Client: A lone lysine stands out among the loop and helix residues of this site on a bacterial HIT domain-containing protein. What does a nanobody need to suit that surface?

The target is: MSSADCLFCKFVSRDIEPDVVGETEHSLAFRDINAQAPTHVLVVPKRHVANAGELAEASAEELQDVVLLARSVAGGEGLAGDYRLVFNTGAGAGQSVFHAHLHLLGGRSMQWPPG

The starting nanobody is: EVQLVESGGGLVQAGGSLRLSCAASGFTVSDNFMDWYRQAPGKQRVVVASIDLFGIGYYSNSVKGRFTISRDNAKNTVYLQMNSLKPEDTAVYYCAADVRDLRRNTSTSYWGQGTQVTVSS

Modelled complex:
Amino acid sequence: MSSADCLFCKFVSRDIEPDVVGETEHSLAFRDINAQAPTHVLVVPKRHVANAGELAEASAEELQDVVLLARSVAGGEGLAGDYRLVFNTGAGAGQSVFHAHLHLLGGRSMQWPPG
Amino acid sequence: EVQLVESGGGLVQAGGSLRLSCAASGFTVSDNFMDWYRQAPGKQRVVVASIDLFGIGYYSNSVKGRFTISRDNAKNTVYLQMNSLKPEDTAVYYCAADVRDLRRNTSTSYWGQGTQVTVSS
């Protein structure tokens, strides 16, 4: 019996359709429903890995693709040069879905400190 | 131990409504991702709806606008309100949980036994 897919795997397969704003062979970008900035996009690898570190161990190219897709989306959102990229790793750092995802935040002044 | 028990299935006429319930034990529904899946005769089991930790529901295109996933944290129970039912909604409906193991930052899938929904023309 296959396991129940995580929410982001359901988005990748399109079993549930998110608000897609970008896609590559390896990555999917979609808007966060609970936005924390005027632009809040999540970029995920299509591969199910728990976090960014595991993604880096599995494929340098797929980690690079996530970051480059985030940069491309930022450009399309009018954020060229002024945005924040965040990976939360572990529940103690605010990770709720155990599928690696990069938060793209922008459209307001990004304050110090970074957390 | 983790257990999921579905109820509320039955026979209903097209256009009618049913509410399915999934009573959970061994974990807290509001701390985990909860799903409803269905399996029609001869078909693959497919997701119908998901509810996230914040109570936000997500739906497949086939049921969006007709079905609503919700939960009652006091009863540790997840619901699927099914309105405007069609014969193609006939299936065994399964509650599923993606129960988080915060020590390992992973999750494990658990399934209920299923409840039959039959929609007659």

Consultant: The structures and outcomes here are all computed, not measured. Numbering is sequential along each chain, with no antibody scheme. That lysine, target Lys10, starts in a salt bridge with binder Asp35.

Client: Does the Y58D, Y59R variant retain, exceed or fall short of the starting design's predicted binding?

Consultant: It is predicted to fall far short. Binder Tyr58 in CDR2 rests against target Leu7, Phe11, Ile16 and Ile33, while Tyr59 only grazes Ile16. The variant has no reliable placement. A charged aspartate probably suits that hydrophobic patch poorly, though this step doesn't separate the two changes.

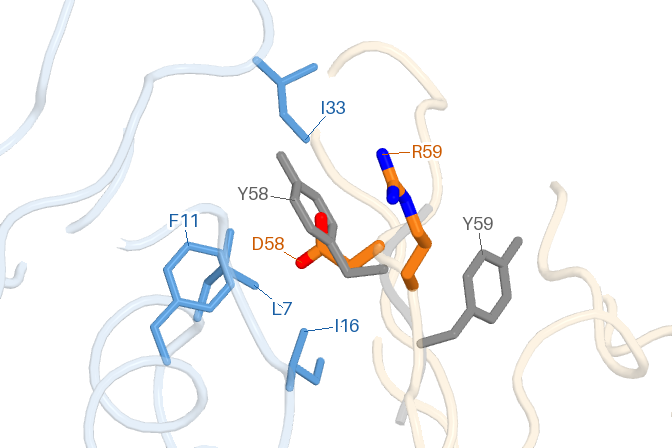
Y58D and Y59R are overlaid on the earlier pose near target Leu7, Phe11, Ile16 and Ile33, with old side chains gray, new ones orange and target residues blue. Throughout, dashed lines are the polar contacts of just the one model drawn; the text goes by what most predictions agree on, which may be fewer bonds.

Client: Are G57A and R100K tolerated without loss of predicted affinity?

Consultant: No, a large loss is expected. Binder Gly57 in CDR2 has no stable contact, and Arg100 in CDR3 lies against target Phe98. No dependable complex emerges afterward. Alanine may strain the backbone, or lysine may lack the flat face that arginine offers the ring.

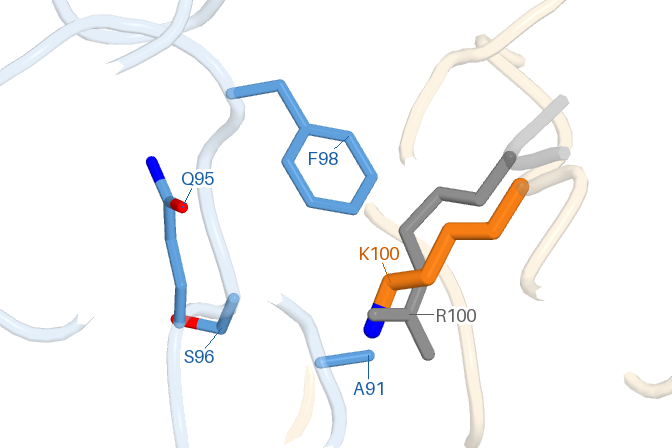
R100K is shown with target Ala91, Gln95, Ser96 and Phe98.

Client: Do D31E and N105Q compromise modelled binding?

Consultant: No, they are a predicted improvement, and both carry forward. In CDR3, binder Asn105 touches target Gly90 and Phe98 and hydrogen-bonds to the Ala91 backbone. Gln105 keeps Phe98 and bonds to target Asn51 instead, while binder Phe33 loses its packing with target Leu7. Binder position 31 in CDR1 has no steady contact either way. Glutamine's longer reach is a plausible cause, but it isn't isolated.

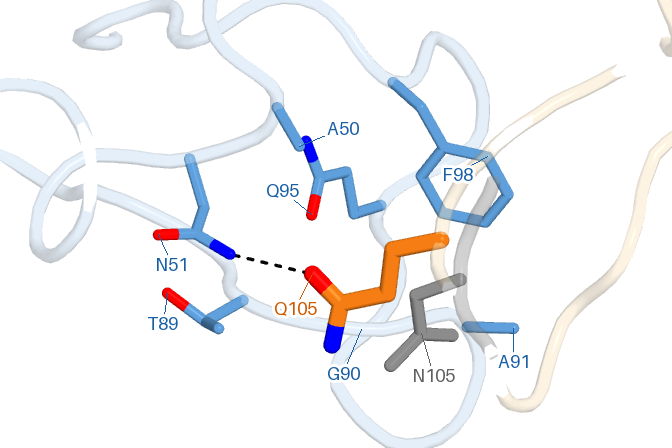
N105Q is shown with target Ala50, Asn51, Thr89, Gly90, Ala91, Gln95 and Phe98.

Client: Does Y59W match, beat or trail the best design so far?

Consultant: It trails in predicted binding. Tyrosine and tryptophan at binder position 59 both just brush target Ile16 and Glu17, so the larger ring gains nothing, and the contacts don't explain the loss.

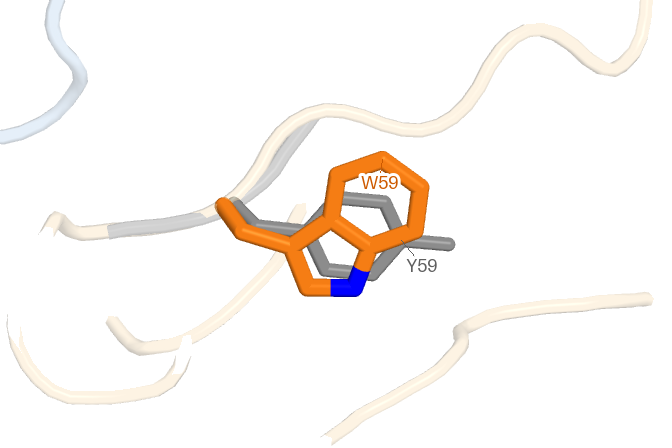
Y59W is shown with no target residue near enough to draw.

Client: Is I56T tolerated without loss of modelled affinity?

Consultant: Yes, predicted affinity is about unchanged, though Ile56 stays in the design. Both side chains pack from CDR2 against target Ile33. Threonine is also branched and carries a methyl group, which may be enough here.

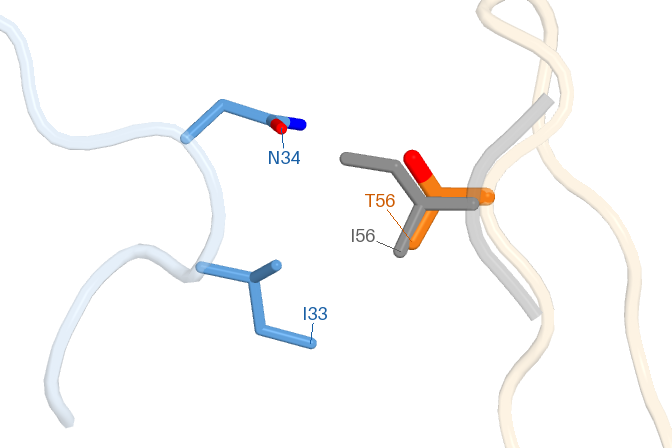
I56T is shown with target Ile33 and Asn34.

Client: Do S50Y and T106W compromise predicted binding relative to the best design so far?

Consultant: Yes, the predicted loss is severe. Binder Ser50 in CDR2 lightly touches target Leu7, Lys10 and Ile16, and Thr106 in CDR3 skims target Phe98. The variant cannot be placed with confidence. Either bulky ring could crowd the interface.

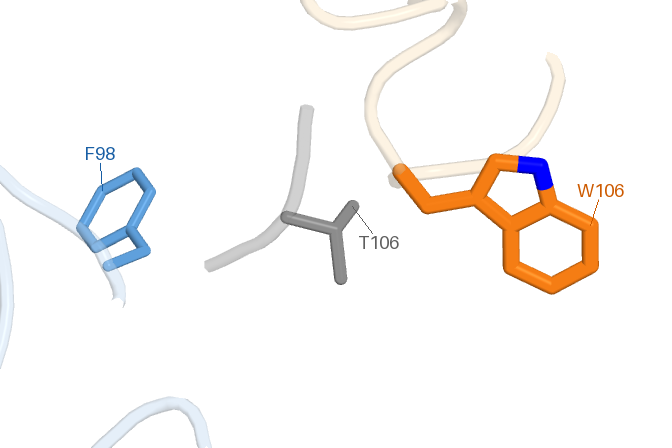
T106W is overlaid on the earlier pose beside target Phe98.

Client: Does L53M retain, exceed or fall short of the current predicted binding?

Consultant: It falls far short in the prediction. Binder Leu53 in CDR2 hardly reaches target Ser96, whereas methionine packs against it, and binder Phe33 regains target Leu7. Those gains don't explain the drop, and they show that more contact need not mean a better design.

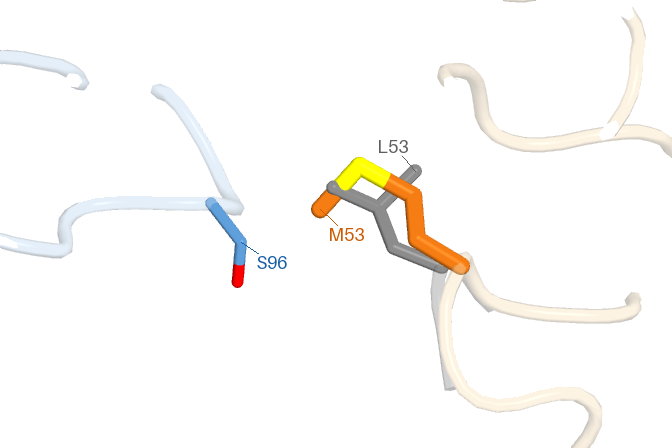
L53M is shown with target Ser96.

Client: Is F54G tolerated without loss of expected affinity?

Consultant: Yes, predicted affinity even improves, so Gly54 is kept. Binder Phe54 in CDR2 only grazes target Asn34, and glycine makes no lasting contact. Removing an underused ring, or letting the loop bend more freely, may help, but no new contact accounts for the gain.

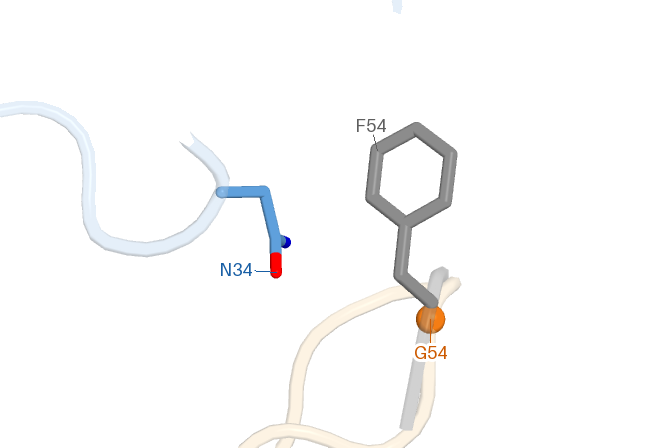
F54G is shown with target Asn34.

Client: Do S50N and Y59W compromise modelled binding relative to that design?

Consultant: Yes, a heavy loss is predicted. Binder Ser50 sits at the fringe of target Leu7, Lys10 and Ile16, and Tyr59 at the fringe of Ile16 and Glu17. The variant has no trustworthy pose. Y59W alone has a milder effect in the earlier design, so I suspect the larger Asn50 adds to the damage.

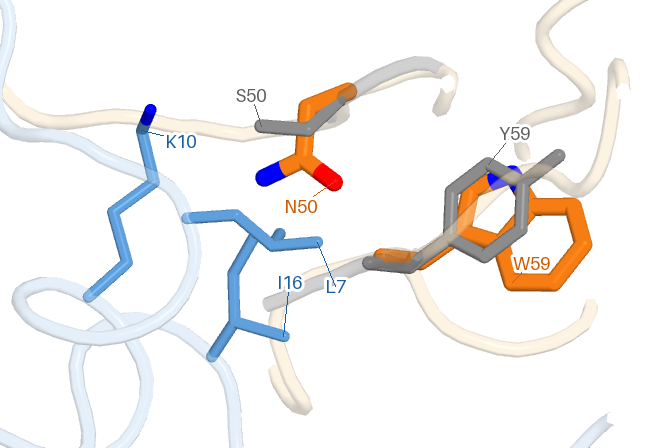
S50N and Y59W are overlaid on the earlier pose near target Leu7, Lys10 and Ile16.

Client: Does F33Y equal, surpass or fall below the best design so far?

Consultant: Its computed binding falls far below. Binder Phe33 in CDR1 lies against target Ser96 and Val97. Tyrosine keeps both, adds target Leu7 and hydrogen-bonds to Ser96, so the contacts alone give no reason. Perhaps taking the hydroxyl out of water costs more than its bond repays.

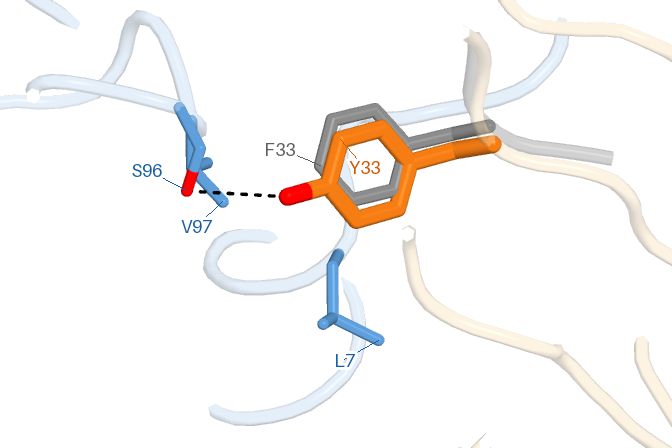
F33Y is shown with target Leu7, Ser96 and Val97.

Client: Is S109R tolerated without loss of predicted affinity?

Consultant: No, predicted affinity drops sharply. Binder Ser109 in CDR3 nestles against target Ser3 and Ala4 and hydrogen-bonds to the Ala4 backbone. With arginine, no convincing arrangement appears. The long, charged side chain probably can't fit so close to the target's main chain.

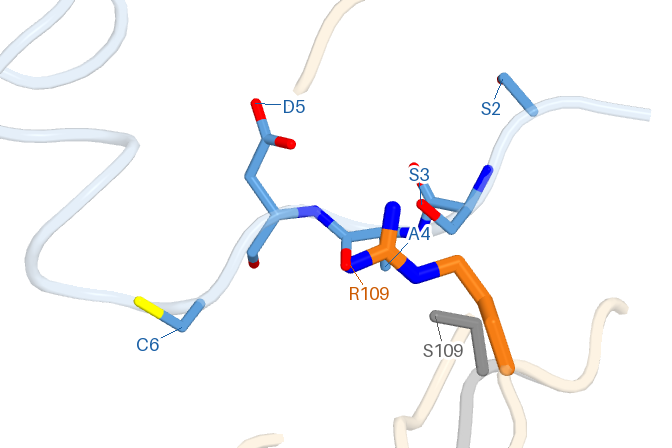
S109R is overlaid on the earlier pose near target Ser2, Ser3, Ala4, Asp5 and Cys6.

Client: Does D52F compromise modelled binding?

Consultant: Yes, greatly, by the prediction. Binder Asp52 in CDR2 has only a glancing contact with target Leu7. With phenylalanine the nanobody sits differently, and the ring meets target Thr24, Asp65, Leu68 and Leu69. That shift suggests the original arrangement accommodates the ring poorly.

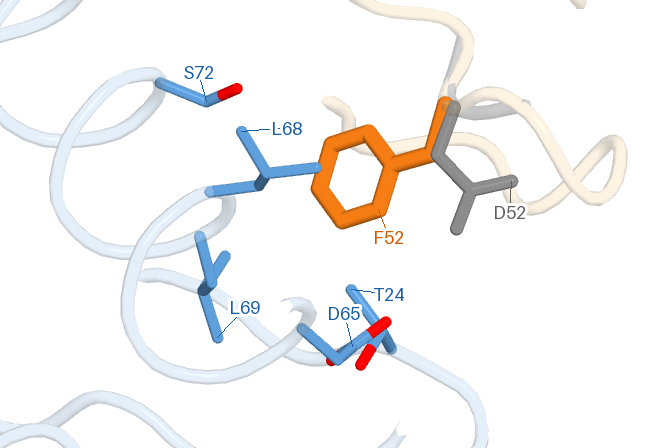
D52F is shown with target Thr24, Asp65, Leu68, Leu69 and Ser72, with the old binder overlaid on the new pose.

Client: Does L53V retain, exceed or fall short of the predicted binding of the best design so far?

Consultant: It is expected to fall far short. Binder Val53 brushes target Ser96 just as leucine does, leaving the loss unexplained. Since methionine also fares badly, leucine's particular shape may matter to the loop.

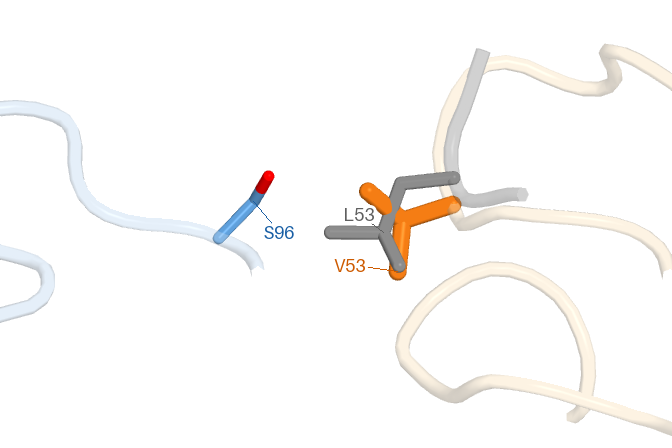
L53V is shown with target Ser96.

Client: Is D98E tolerated without loss of computed affinity?

Consultant: Yes, and computed affinity even rises, so Glu98 carries forward. Binder Asp98 in CDR3 scarcely touches target Cys6. Glutamate packs against target Ala4 and forms a salt bridge with Lys10. Its extra methylene apparently brings the same negative charge within reach of the lysine.

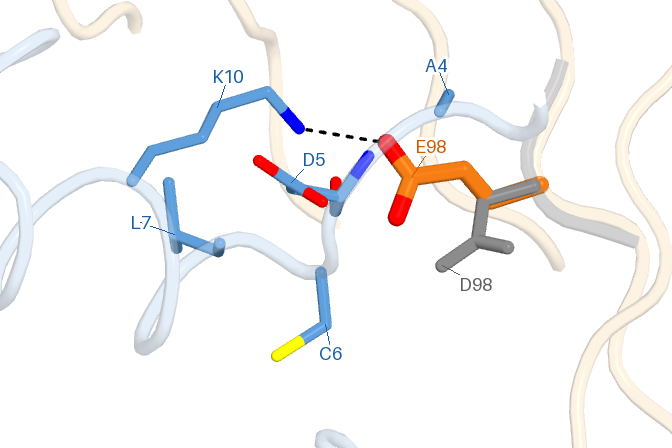
D98E is shown with target Ala4, Asp5, Cys6, Leu7 and Lys10.

Client: Does Y58N compromise predicted binding relative to that design?

Consultant: Yes, the modelled loss is large. Binder Tyr58 covers target Leu7, Phe11, Ile16 and Ile33, and with asparagine no reliable pose remains. Here the change stands alone and is uncharged, which suggests that losing the ring could also suffice to explain the aspartate variant.

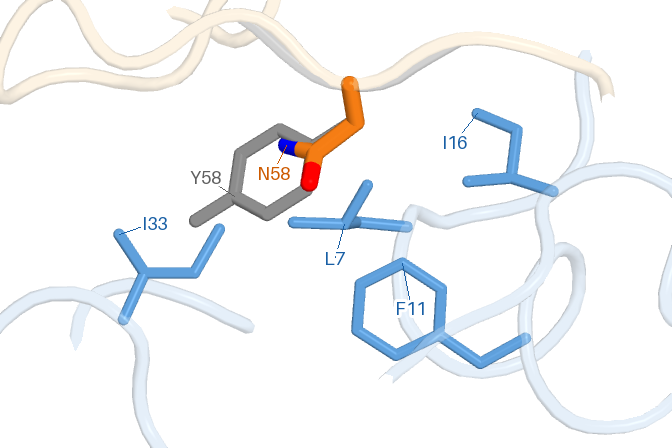
Y58N is overlaid on the earlier pose near target Leu7, Phe11, Ile16 and Ile33.

Client: Does the S50G, E98D variant match, beat or trail the best design so far?

Consultant: It trails far behind in predicted binding. Binder Ser50 skirts target Leu7, Lys10 and Ile16, while Glu98 meets Ala4 and pairs with Lys10. The variant has no dependable placement. Shortening the acid presumably forfeits that salt bridge. Yet the earlier Asp98 design holds its pose and differs only in having Ser50, which implicates glycine too.

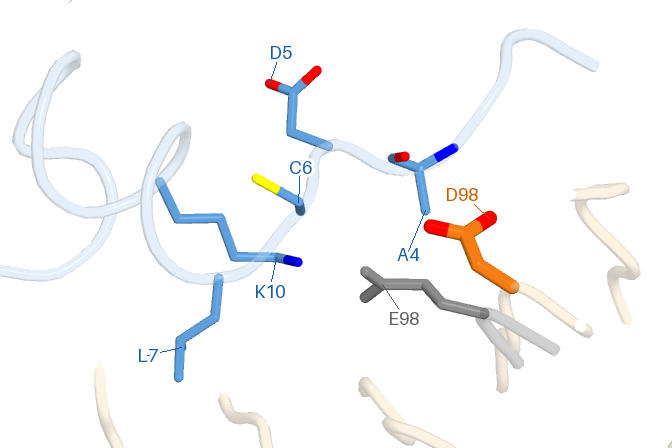
E98D is overlaid on the earlier pose near target Ala4, Asp5, Cys6, Leu7 and Lys10.

Client: Which design comes out best overall?

Consultant: The one carrying D31E, F54G, D98E and N105Q. Its predicted binding is far better than the starting design's, and its interface is modelled with confidence.

Its sequence is: EVQLVESGGGLVQAGGSLRLSCAASGFTVSENFMDWYRQAPGKQRVVVASIDLGGIGYYSNSVKGRFTISRDNAKNTVYLQMNSLKPEDTAVYYCAAEVRDLRRQTSTSYWGQGTQVTVSS

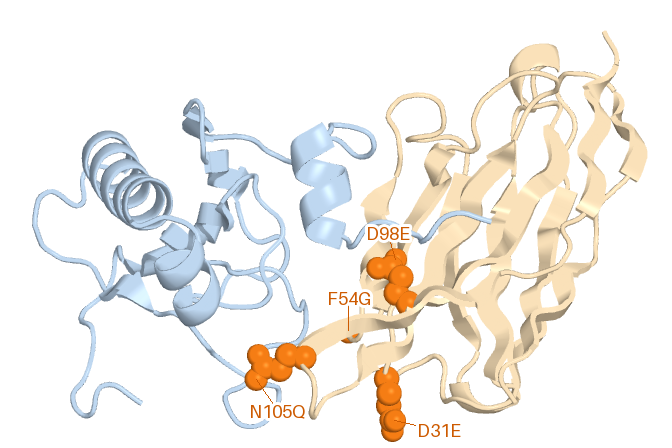
The whole final complex shows the target in pale blue and the binder in pale orange, with side chains that differ from the start as orange spheres.

Client: So what does this target want from a binder?

Consultant: The predictions favor an aromatic ring at binder position 58 over target Leu7, Phe11, Ile16 and Ile33, and acids that reach target Lys10, namely Asp35 and the longer Glu98. Around target Phe98, the favored design places Arg100, Leu102 and Gln105, whose amide also bonds to target Asn51. Small, polar Ser109 and framework Tyr37, Arg45 and Trp111 hold the target's N-terminal stretch, and Val47 meets target Lys10, Asp15 and Ile16, though no step varies those framework residues.

In the binder, the predictions also favor phenylalanine over tyrosine at 33, serine at 50, leucine at 53 and glycine at 54, while 56 accepts isoleucine or threonine. They argue against small polar residues at 58, phenylalanine at 52, tryptophan at 59 and arginine at 109, and against judging a change merely by the contacts it adds.